# Editing a nanobody against a Paenibacillus HAD superfamily hydrolase

Target, a Paenibacillus HAD superfamily hydrolase (TIGR01509/TIGR01549 families): MTNPEMWDLIKQQYSLAPSVEEIIDYQLNAKIKHLQDIEIFPIRGIPELIDELKIRKIPIAVASSSPRRFIEEVLSKFIITHEFNCIVSGEEVPKGKPAPDVYIEAAKQLNVNPSKCIVLEDSRNGIAAAKAAGMRCIGYVNANSGNQDLSSADFIIQSIDEILTKDLISENGG

Starting nanobody, numbered sequentially along the chain: EVQLVESGGGVVQPGGSLRLSCVASRINVKDYATAWYRQTPGNQRDWLATITISGRLNYADSVKGRFTVSRDNAKNTVYLQMNSLRPEDTALYYCRDSFKNYWGQGTLVTVSS

In silico complex, binder last:
């Protein structure tokens, strides 16, 4: 049973007034409010990586399955919103991960060839999307993502700092 | 307890200048990104400018060319130099670092003839 079908059943049974779309929006608003009320920190090493990429004048983007509002709230919380050349939400493309759509759109907005792009991913579906887009993919072992099969990644790292210390973003390795 | 305290606000004529200070305690400003925001009554806080850990500067289009962020690590302070002030710059001004996302009380800037 899909999420909209489940909500239509509940609506009929309890004579609820809100539409399915209003219930889904309410759940998103609750997630955003929870994010605003807690102290969280960026993954260790991410701010330093962004700083180095900007120094090297390498274009960077966020390409995420999350709704745009949630992506923007996270980036704002960490004061990194304006570091990114573009933001692409899965809601804004025809097909979500593992389809390549979100990464192809990001490359288009960055005005770069997908074959020259490197993706940092922590999920099986995200790696599949990156590879389907023709991109190199670094798999990051993230405890918060559960047990993900990262084996399709071109490189697997345990810590974000490995990207720089192992020179994984070299254009020669592109 | 980590705190960022804004100061330097006041009343100024259009075309004038002010320098705001954001003084940090219990953290070093060199270790975190710092951003400036402002808020007018009834509106959300608007981002104005960021200084990154490495000292790179980002500005909102509305203030680019008029406002400058700088950092003095010895004084543990981030500054916002505001030039060519306009009545629409009247607002409560805040700083925030990437370590904490608390909003302080801010410092009021009023631009009026």
């Amino acid at each position: 049973m899909t999420n909209p079908e489940m909500w239509d059943l509940i609506k009929q049974q309890y004579s609820l007034a809100p539409s399915v779309e209003e219930i889904i929006d309410y759940q998103l608003n609750a997630k955003i409010k929870h994010l605003q009320d807690i102290e969280i920190f960026p993954i260790r090493g991410i701010p330093e990586l962004i700083d180095e990429l900007k120094i090297r004048k390498i274009p960077i983007a966020v390409a995420s399955s999350s709704p745009r509002r949630f992506i923007e709230e996270v980036l704002s919380k960490f004061i990194i919103t304006h570091e990114f050349n573009c933001i692409v939400s899965g809601e804004e493309v025809p097909k979500g991960k593992p389809a390549p759509d979100v990464y192809i759109e990001a490359a288009k907005q960055l005005n770069v060839n997908p074959s020259k792009c490197i993706v940092l991913e922590d999920s099986r579906n995200g790696i599949a999307a990156a590879k389907a887009a023709g991109m190199r993919c670094i798999g990051y072992v993230n405890a918060n993502s559960g047990n993900q099969d990262l084996s399709s990644a071109d490189f697997i790292i345990q810590s974000i700092d490995e990207i720089l210390t192992k020179d994984l973003i070299s254009e020669n390795g592109g | 307890e980590v705190q960022l305290v804004e100061s330097g606000g006041g009343v100024v004529q259009p075309g004038g200048s002010l320098r705001l200070s954001c003084v940090a305690s219990r953290i070093n400003v060199k270790d975190y990104a710092t951003a400036w925001y402002r808020q007018t009554p009834g509106n959300q806080r608007d981002w104005l400018a960021t200084i990154t850990i490495s000292g790179r500067l980002n500005y909102a289009d509305s203030v680019k060319g008029r406002f400058t962020v700088s950092r003095d690590n010895a004084k543990n302070t981030v500054y916002l130099q505001m030039n060519s002030l306009r009545p629409e710059d009247t607002a409560l001004y805040y700083c925030r670092d990437s370590f904490k996302n608390y909003w302080g009380q801010g410092t009021l800037v009023t631009v009026s003839s």

All structures and binding outcomes here come from computed predictions, not measurements.

## D to Y at position 97, F to G at position 99

Both edits are in the binder's CDR3, where D97 grazes target I79 and F99 rests against target F41. Once they are in the sequence, predicted affinity is higher, and this becomes the best design so far.

Y97 still only grazes I79, but G99 makes a backbone-to-backbone hydrogen bond with target K77, while binder R96 loses its bond to that backbone. Binder T50 now packs against target I79, and binder S98 against target F78. Glycine may let the loop settle closer, though neither edit can be credited alone.

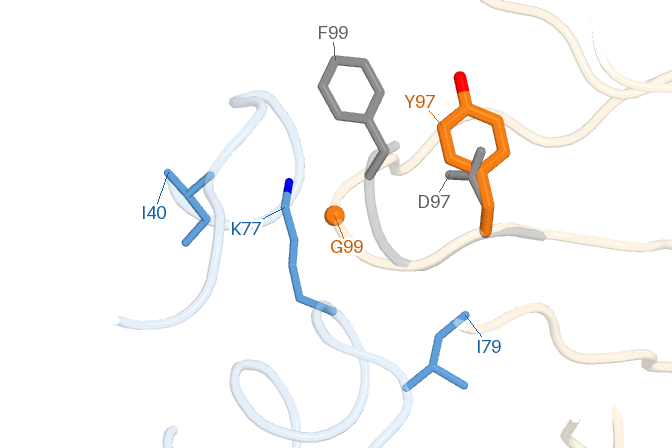
D to Y at position 97 and F to G at position 99 near target I40, K77 and I79, with old side chains gray, new ones orange and target residues blue. In every panel, a dashed line is a polar contact in that particular model; the discussion ignores those that don't recur across predictions.

## S to Y at position 98, K to R at position 100

In CDR3, S98 lies against target F78 and I79, and K100 forms a salt bridge with target E39. If the binder takes on these edits, its predicted engagement is severely impaired, so neither is kept.

The variant has no reliable placement to read contacts from. Arginine preserves the charge, which makes tyrosine's bulk the likelier problem.

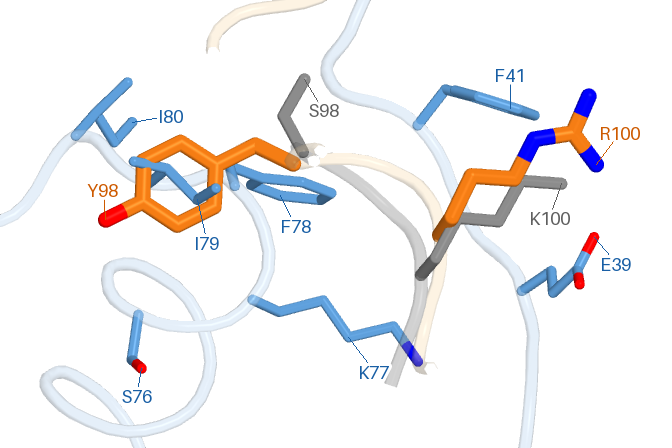
S to Y at position 98 and K to R at position 100, near target E39, F78 and I79.

## S to R at position 54, G to A at position 99

S54 in CDR2 hydrogen-bonds to target D51, and binder G99 to the backbone of target K77. This variant is predicted to bind about as strongly as the best design so far, which stays unchanged.

R54 packs against D51, while A99 only brushes target I40, F41 and K77. New hydrogen bonds, from binder T52 to target D51 and binder N58 to the target H82 backbone, may offset those lost.

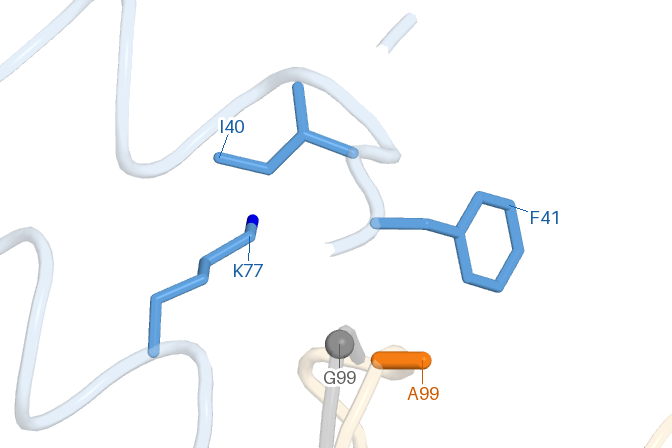
G to A at position 99, beside target I40, F41 and K77.

## T to S at position 34, R to H at position 56

T34 in CDR1 skims target I79. R56 in CDR2 forms salt bridges with target D51 and E83 and leans on D51 and K54. These edits yield a much looser binder in the prediction and are dropped.

No dependable binding mode emerges. Histidine is shorter than arginine and mostly neutral, so it probably cannot bridge the two acids, although the other edit may contribute.

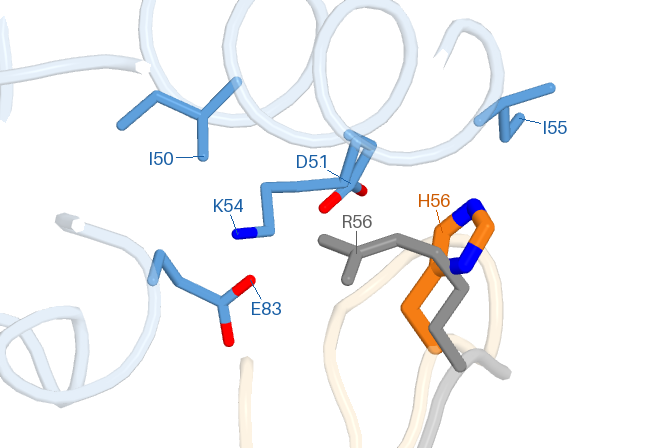
R to H at position 56, with target D51, K54 and E83.

## A to W at position 35, R to M at position 56

A35 in CDR1 sits against target I79, and binder R56 pairs with target D51 and E83. Owing to these edits, the modelled complex weakens sharply, and both are discarded.

The binder's position is uncertain. Methionine cannot form salt bridges and tryptophan may crowd I79, so either could be responsible.

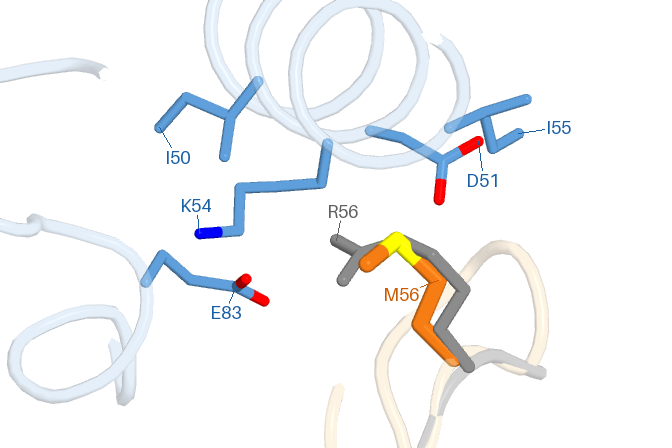
R to M at position 56, overlaid on the earlier pose near target D51, K54 and E83.

## T to H at position 52

T52 in CDR2 makes only glancing contact with target D51 and E83. With histidine in the sequence, predicted affinity is much higher, and the edit is carried forward.

H52 packs against E83 and hydrogen-bonds to it. Binder N58 gains a bond to the target H82 backbone, while binder K100 loses its salt bridge with target E39. This single edit earns the credit, probably because histidine reaches a carboxylate that threonine is too short to engage.

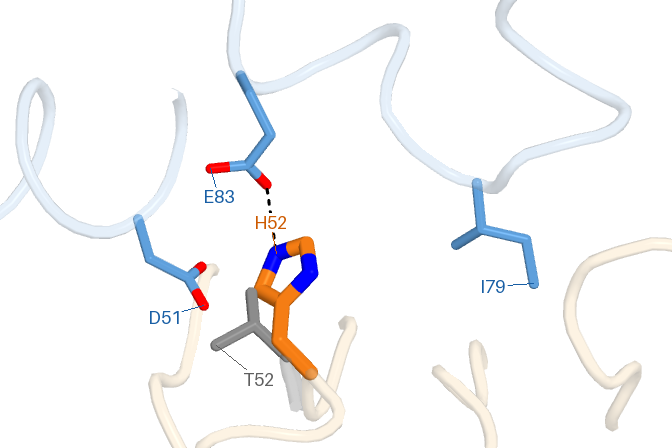
T to H at position 52, with target D51, I79 and E83.

## R to G at position 56, R to F at position 96

Binder R56 bridges target D51 and E83. R96 in CDR3 hydrogen-bonds to target S76, including its backbone, and lies along target I79. If the binder takes on both edits, engagement is expected to suffer badly, so both arginines stay.

The prediction settles on no clear arrangement. Neither replacement can supply arginine's charge or side-chain hydrogen bonds, so two anchors plausibly disappear together.

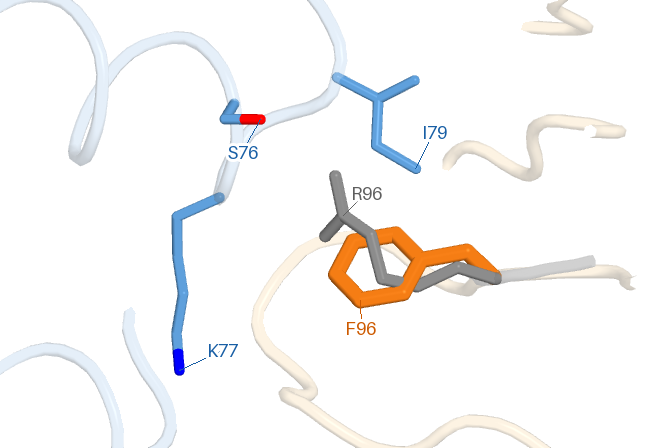
R to F at position 96, near target S76, K77 and I79.

## N to Y at position 58, G to I at position 99

N58 in CDR2 hydrogen-bonds to target E83 and the H82 backbone, while binder G99 bonds to the target K77 backbone. This variant is predicted to bind far less strongly and is set aside.

It cannot be placed with confidence. Branched isoleucine may hinder the close backbone approach, and tyrosine may disturb the polar contacts of CDR2.

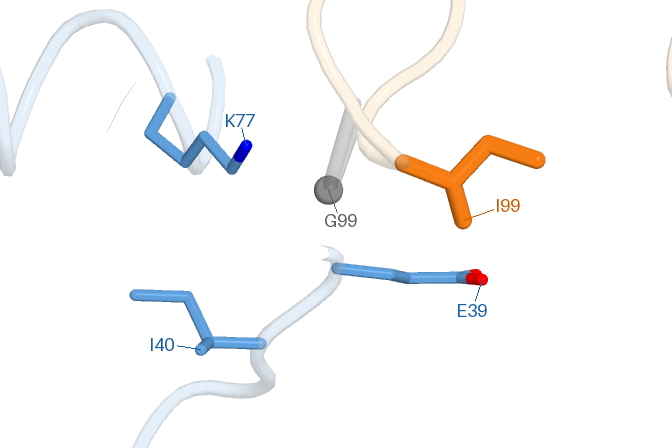
G to I at position 99, overlaid on the earlier pose near target E39, I40 and K77.

## S to H at position 98, G to A at position 99

Binder S98 nestles against target F78 and I79, next to the bond between binder G99 and target K77. Applied together, the edits yield a far looser predicted binder and are not retained.

No trustworthy pose results. Alanine at 99 is tolerated alongside R54, so suspicion falls on histidine being too large for position 98.

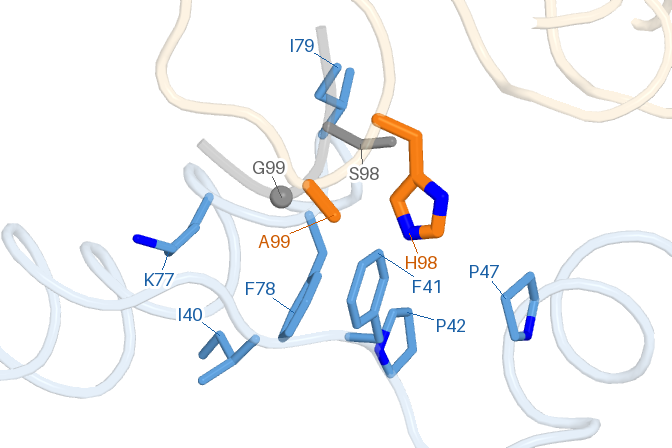
S to H at position 98 and G to A at position 99, near target K77, F78 and I79.

## S to W at position 98, K to Y at position 100

Binder S98 contacts target F78 and I79, while binder K100 now only grazes target K77. With these edits, the computed complex weakens greatly, and the best design so far stands.

The binding mode is again unresolved. All three variants with a ring at 98 fare poorly, suggesting limited room, although each carries a second edit.

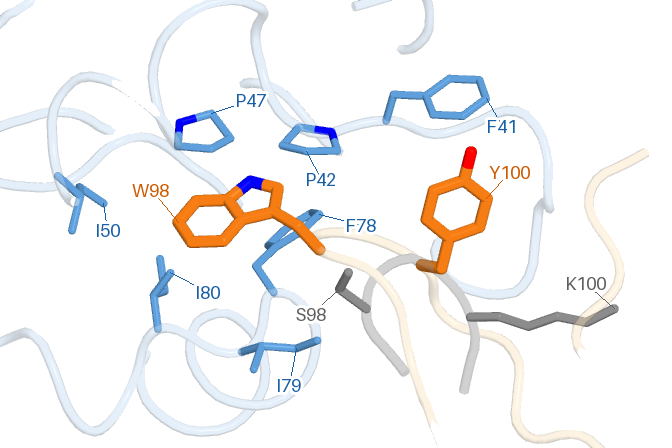
S to W at position 98 and K to Y at position 100, near target F41, F78 and I79.

## Y to R at position 97, K to R at position 100

In CDR3, Y97 lightly touches target I79, and K100 target K77. Once both arginines are in, predicted affinity is much higher, making this the best design so far.

R97 forms a salt bridge with target E39, and binder N101 gains a hydrogen bond to target K77. R100 remains peripheral. The likely gain is a positive partner for E39, which lost its pairing with binder K100 earlier.

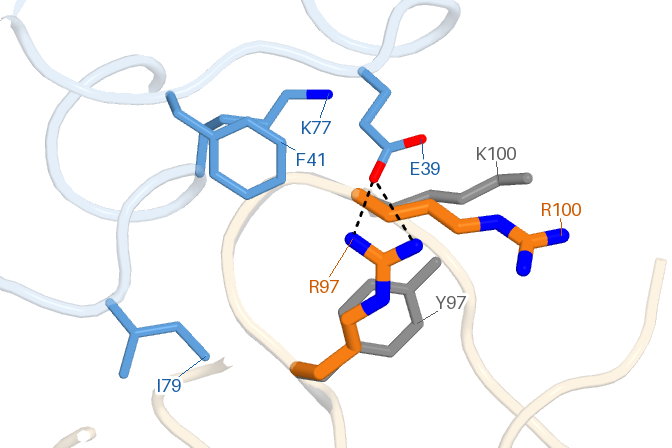
Y to R at position 97 and K to R at position 100, with target E39, K77 and I79.

## N to Y at position 58, G to Y at position 99

Binder N58 bonds to target H82 and E83, and binder G99 now pairs with the backbones of target I40 and K77. If the binder takes on both tyrosines, modelled engagement is heavily impaired, so they are dropped.

Y58 packs against H82 and E83, keeping a hydrogen bond only to E83. Y99 retains its backbone bonds and adds packing with target F41, P42 and F78. However, binder Y32 loses contact with F41, and binder H52 its bond to E83. The rings seem to displace interactions worth more than those they add.

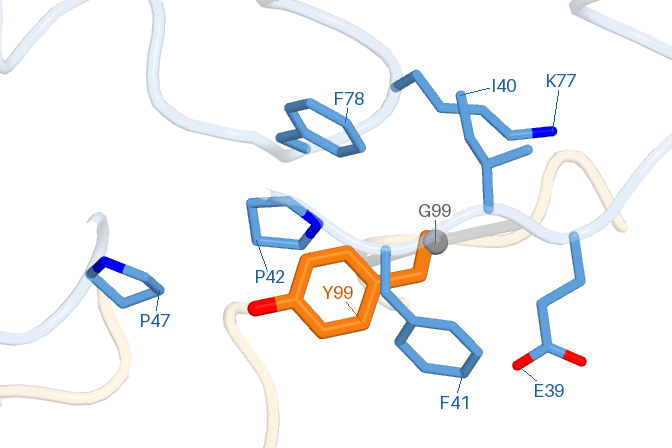
G to Y at position 99, among target I40, F41, P42, K77 and F78.

## G to H at position 99, R to Q at position 100

Binder G99 holds the backbones of target I40 and K77, while binder R100 hardly reaches K77. The variant is expected to bind much less strongly and is not kept.

H99 still bonds to both backbones and packs against target F41 and F78, while Q100 has no consistent partner. Binder N101 gains a bond to the target Q36 backbone. Yet binder Y32 and R96 lose their packing against target F41 and I79, respectively, and the salt bridge from binder R97 to target E39 breaks. A rearranged loop probably explains the cost.

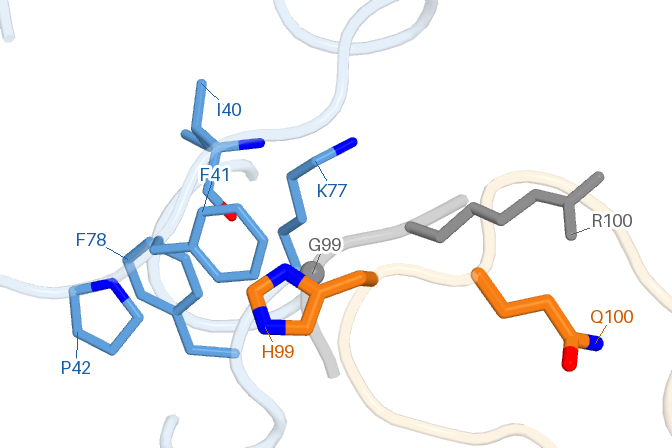
G to H at position 99 and R to Q at position 100, near target I40, F41, K77 and F78.

## R to G at position 97

Binder R97 forms the salt bridge with target E39. Glycine, applied here alone, yields a much looser predicted binder, so arginine stays.

G97 merely brushes target I79. The salt bridge is gone, as is the hydrogen bond from binder N101 to target K77. This isolates the importance of R97, most likely through its charge, though glycine may also loosen the loop.

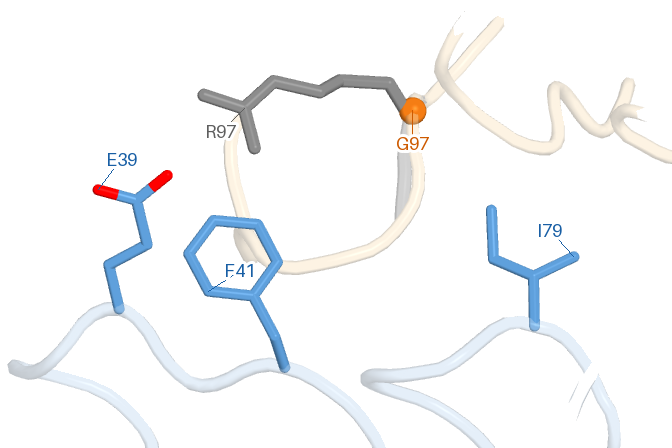
R to G at position 97, with target E39, F41 and I79.

## R to V at position 96, G to W at position 99

In CDR3, R96 engages target S76 and I79, and G99 the backbones of target I40 and K77. Owing to these edits, the predicted complex weakens drastically, and neither is adopted.

No convincing placement is found. Valine's side chain cannot hydrogen-bond to S76, and tryptophan may disturb neighbouring contacts, as other rings at 99 appear to.

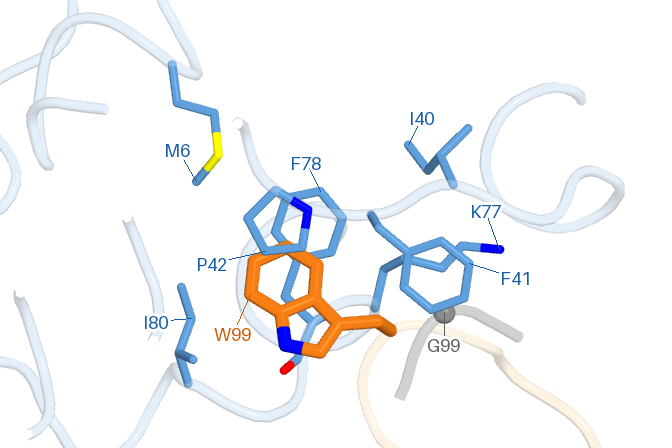
G to W at position 99, overlaid on the earlier pose near target I40, F41, K77 and F78.

## T to S at position 34, A to V at position 35

In CDR1, T34 skims target I79 and A35 packs against it. Once these edits are in, predicted affinity is far lower, so both are rejected.

Without a reliable pose, contacts cannot explain so large an effect from such modest edits. Valine may crowd I79, but serine at 34 appears only in poorly faring variants and cannot be cleared.

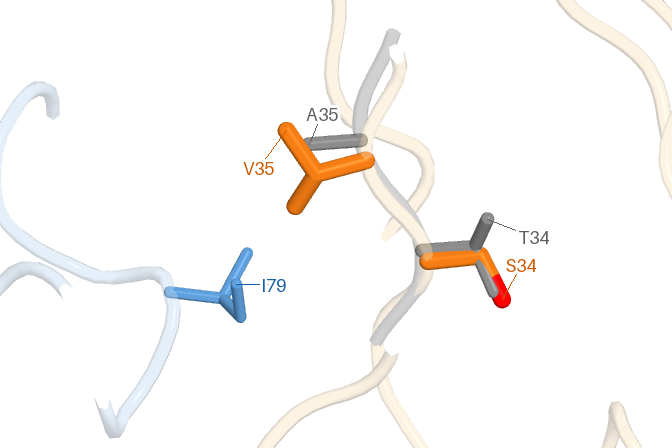
T to S at position 34 and A to V at position 35, beside target I79.

## The final design and what this target wants

The best design overall carries T to H at position 52, D to R at position 97 (by way of Y), F to G at position 99 and K to R at position 100. It is predicted to bind far better than the start, with a confidently modelled interface.

Final sequence: EVQLVESGGGVVQPGGSLRLSCVASRINVKDYATAWYRQTPGNQRDWLATIHISGRLNYADSVKGRFTVSRDNAKNTVYLQMNSLRPEDTALYYCRRSGRNYWGQGTLVTVSS

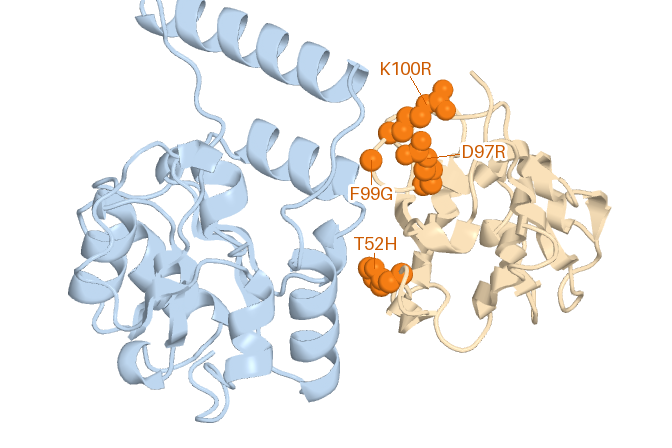
The whole final complex, with the target pale blue, the binder pale orange and side chains that differ from the start as orange spheres.

The predictions favor positive charges and hydrogen-bond donors facing the target's acids. Binder R56 bridges target D51 and E83, supported by binder H52, S54 and N58, while binder R97 pairs with target E39. H52 and R97 have the clearest evidence, each being tested by a single edit. Binder R96 and N101 add hydrogen bonds to target S76 and K77, respectively.

Around target I79, the predictions favor small side chains: binder A33, A35, T50 and S98. Glycine suits position 99, where the backbone does the bonding, though alanine appears tolerable in one variant. Aromatic packing comes from binder Y32 against target F41 and framework W47 against target H82.

On the same predicted evidence, much of it from paired edits, avoid removing the arginines at 56, 96 and 97, or adding bulk at 35, 58, 98 and 99. Extra packing is a poor trade here when it costs established polar contacts.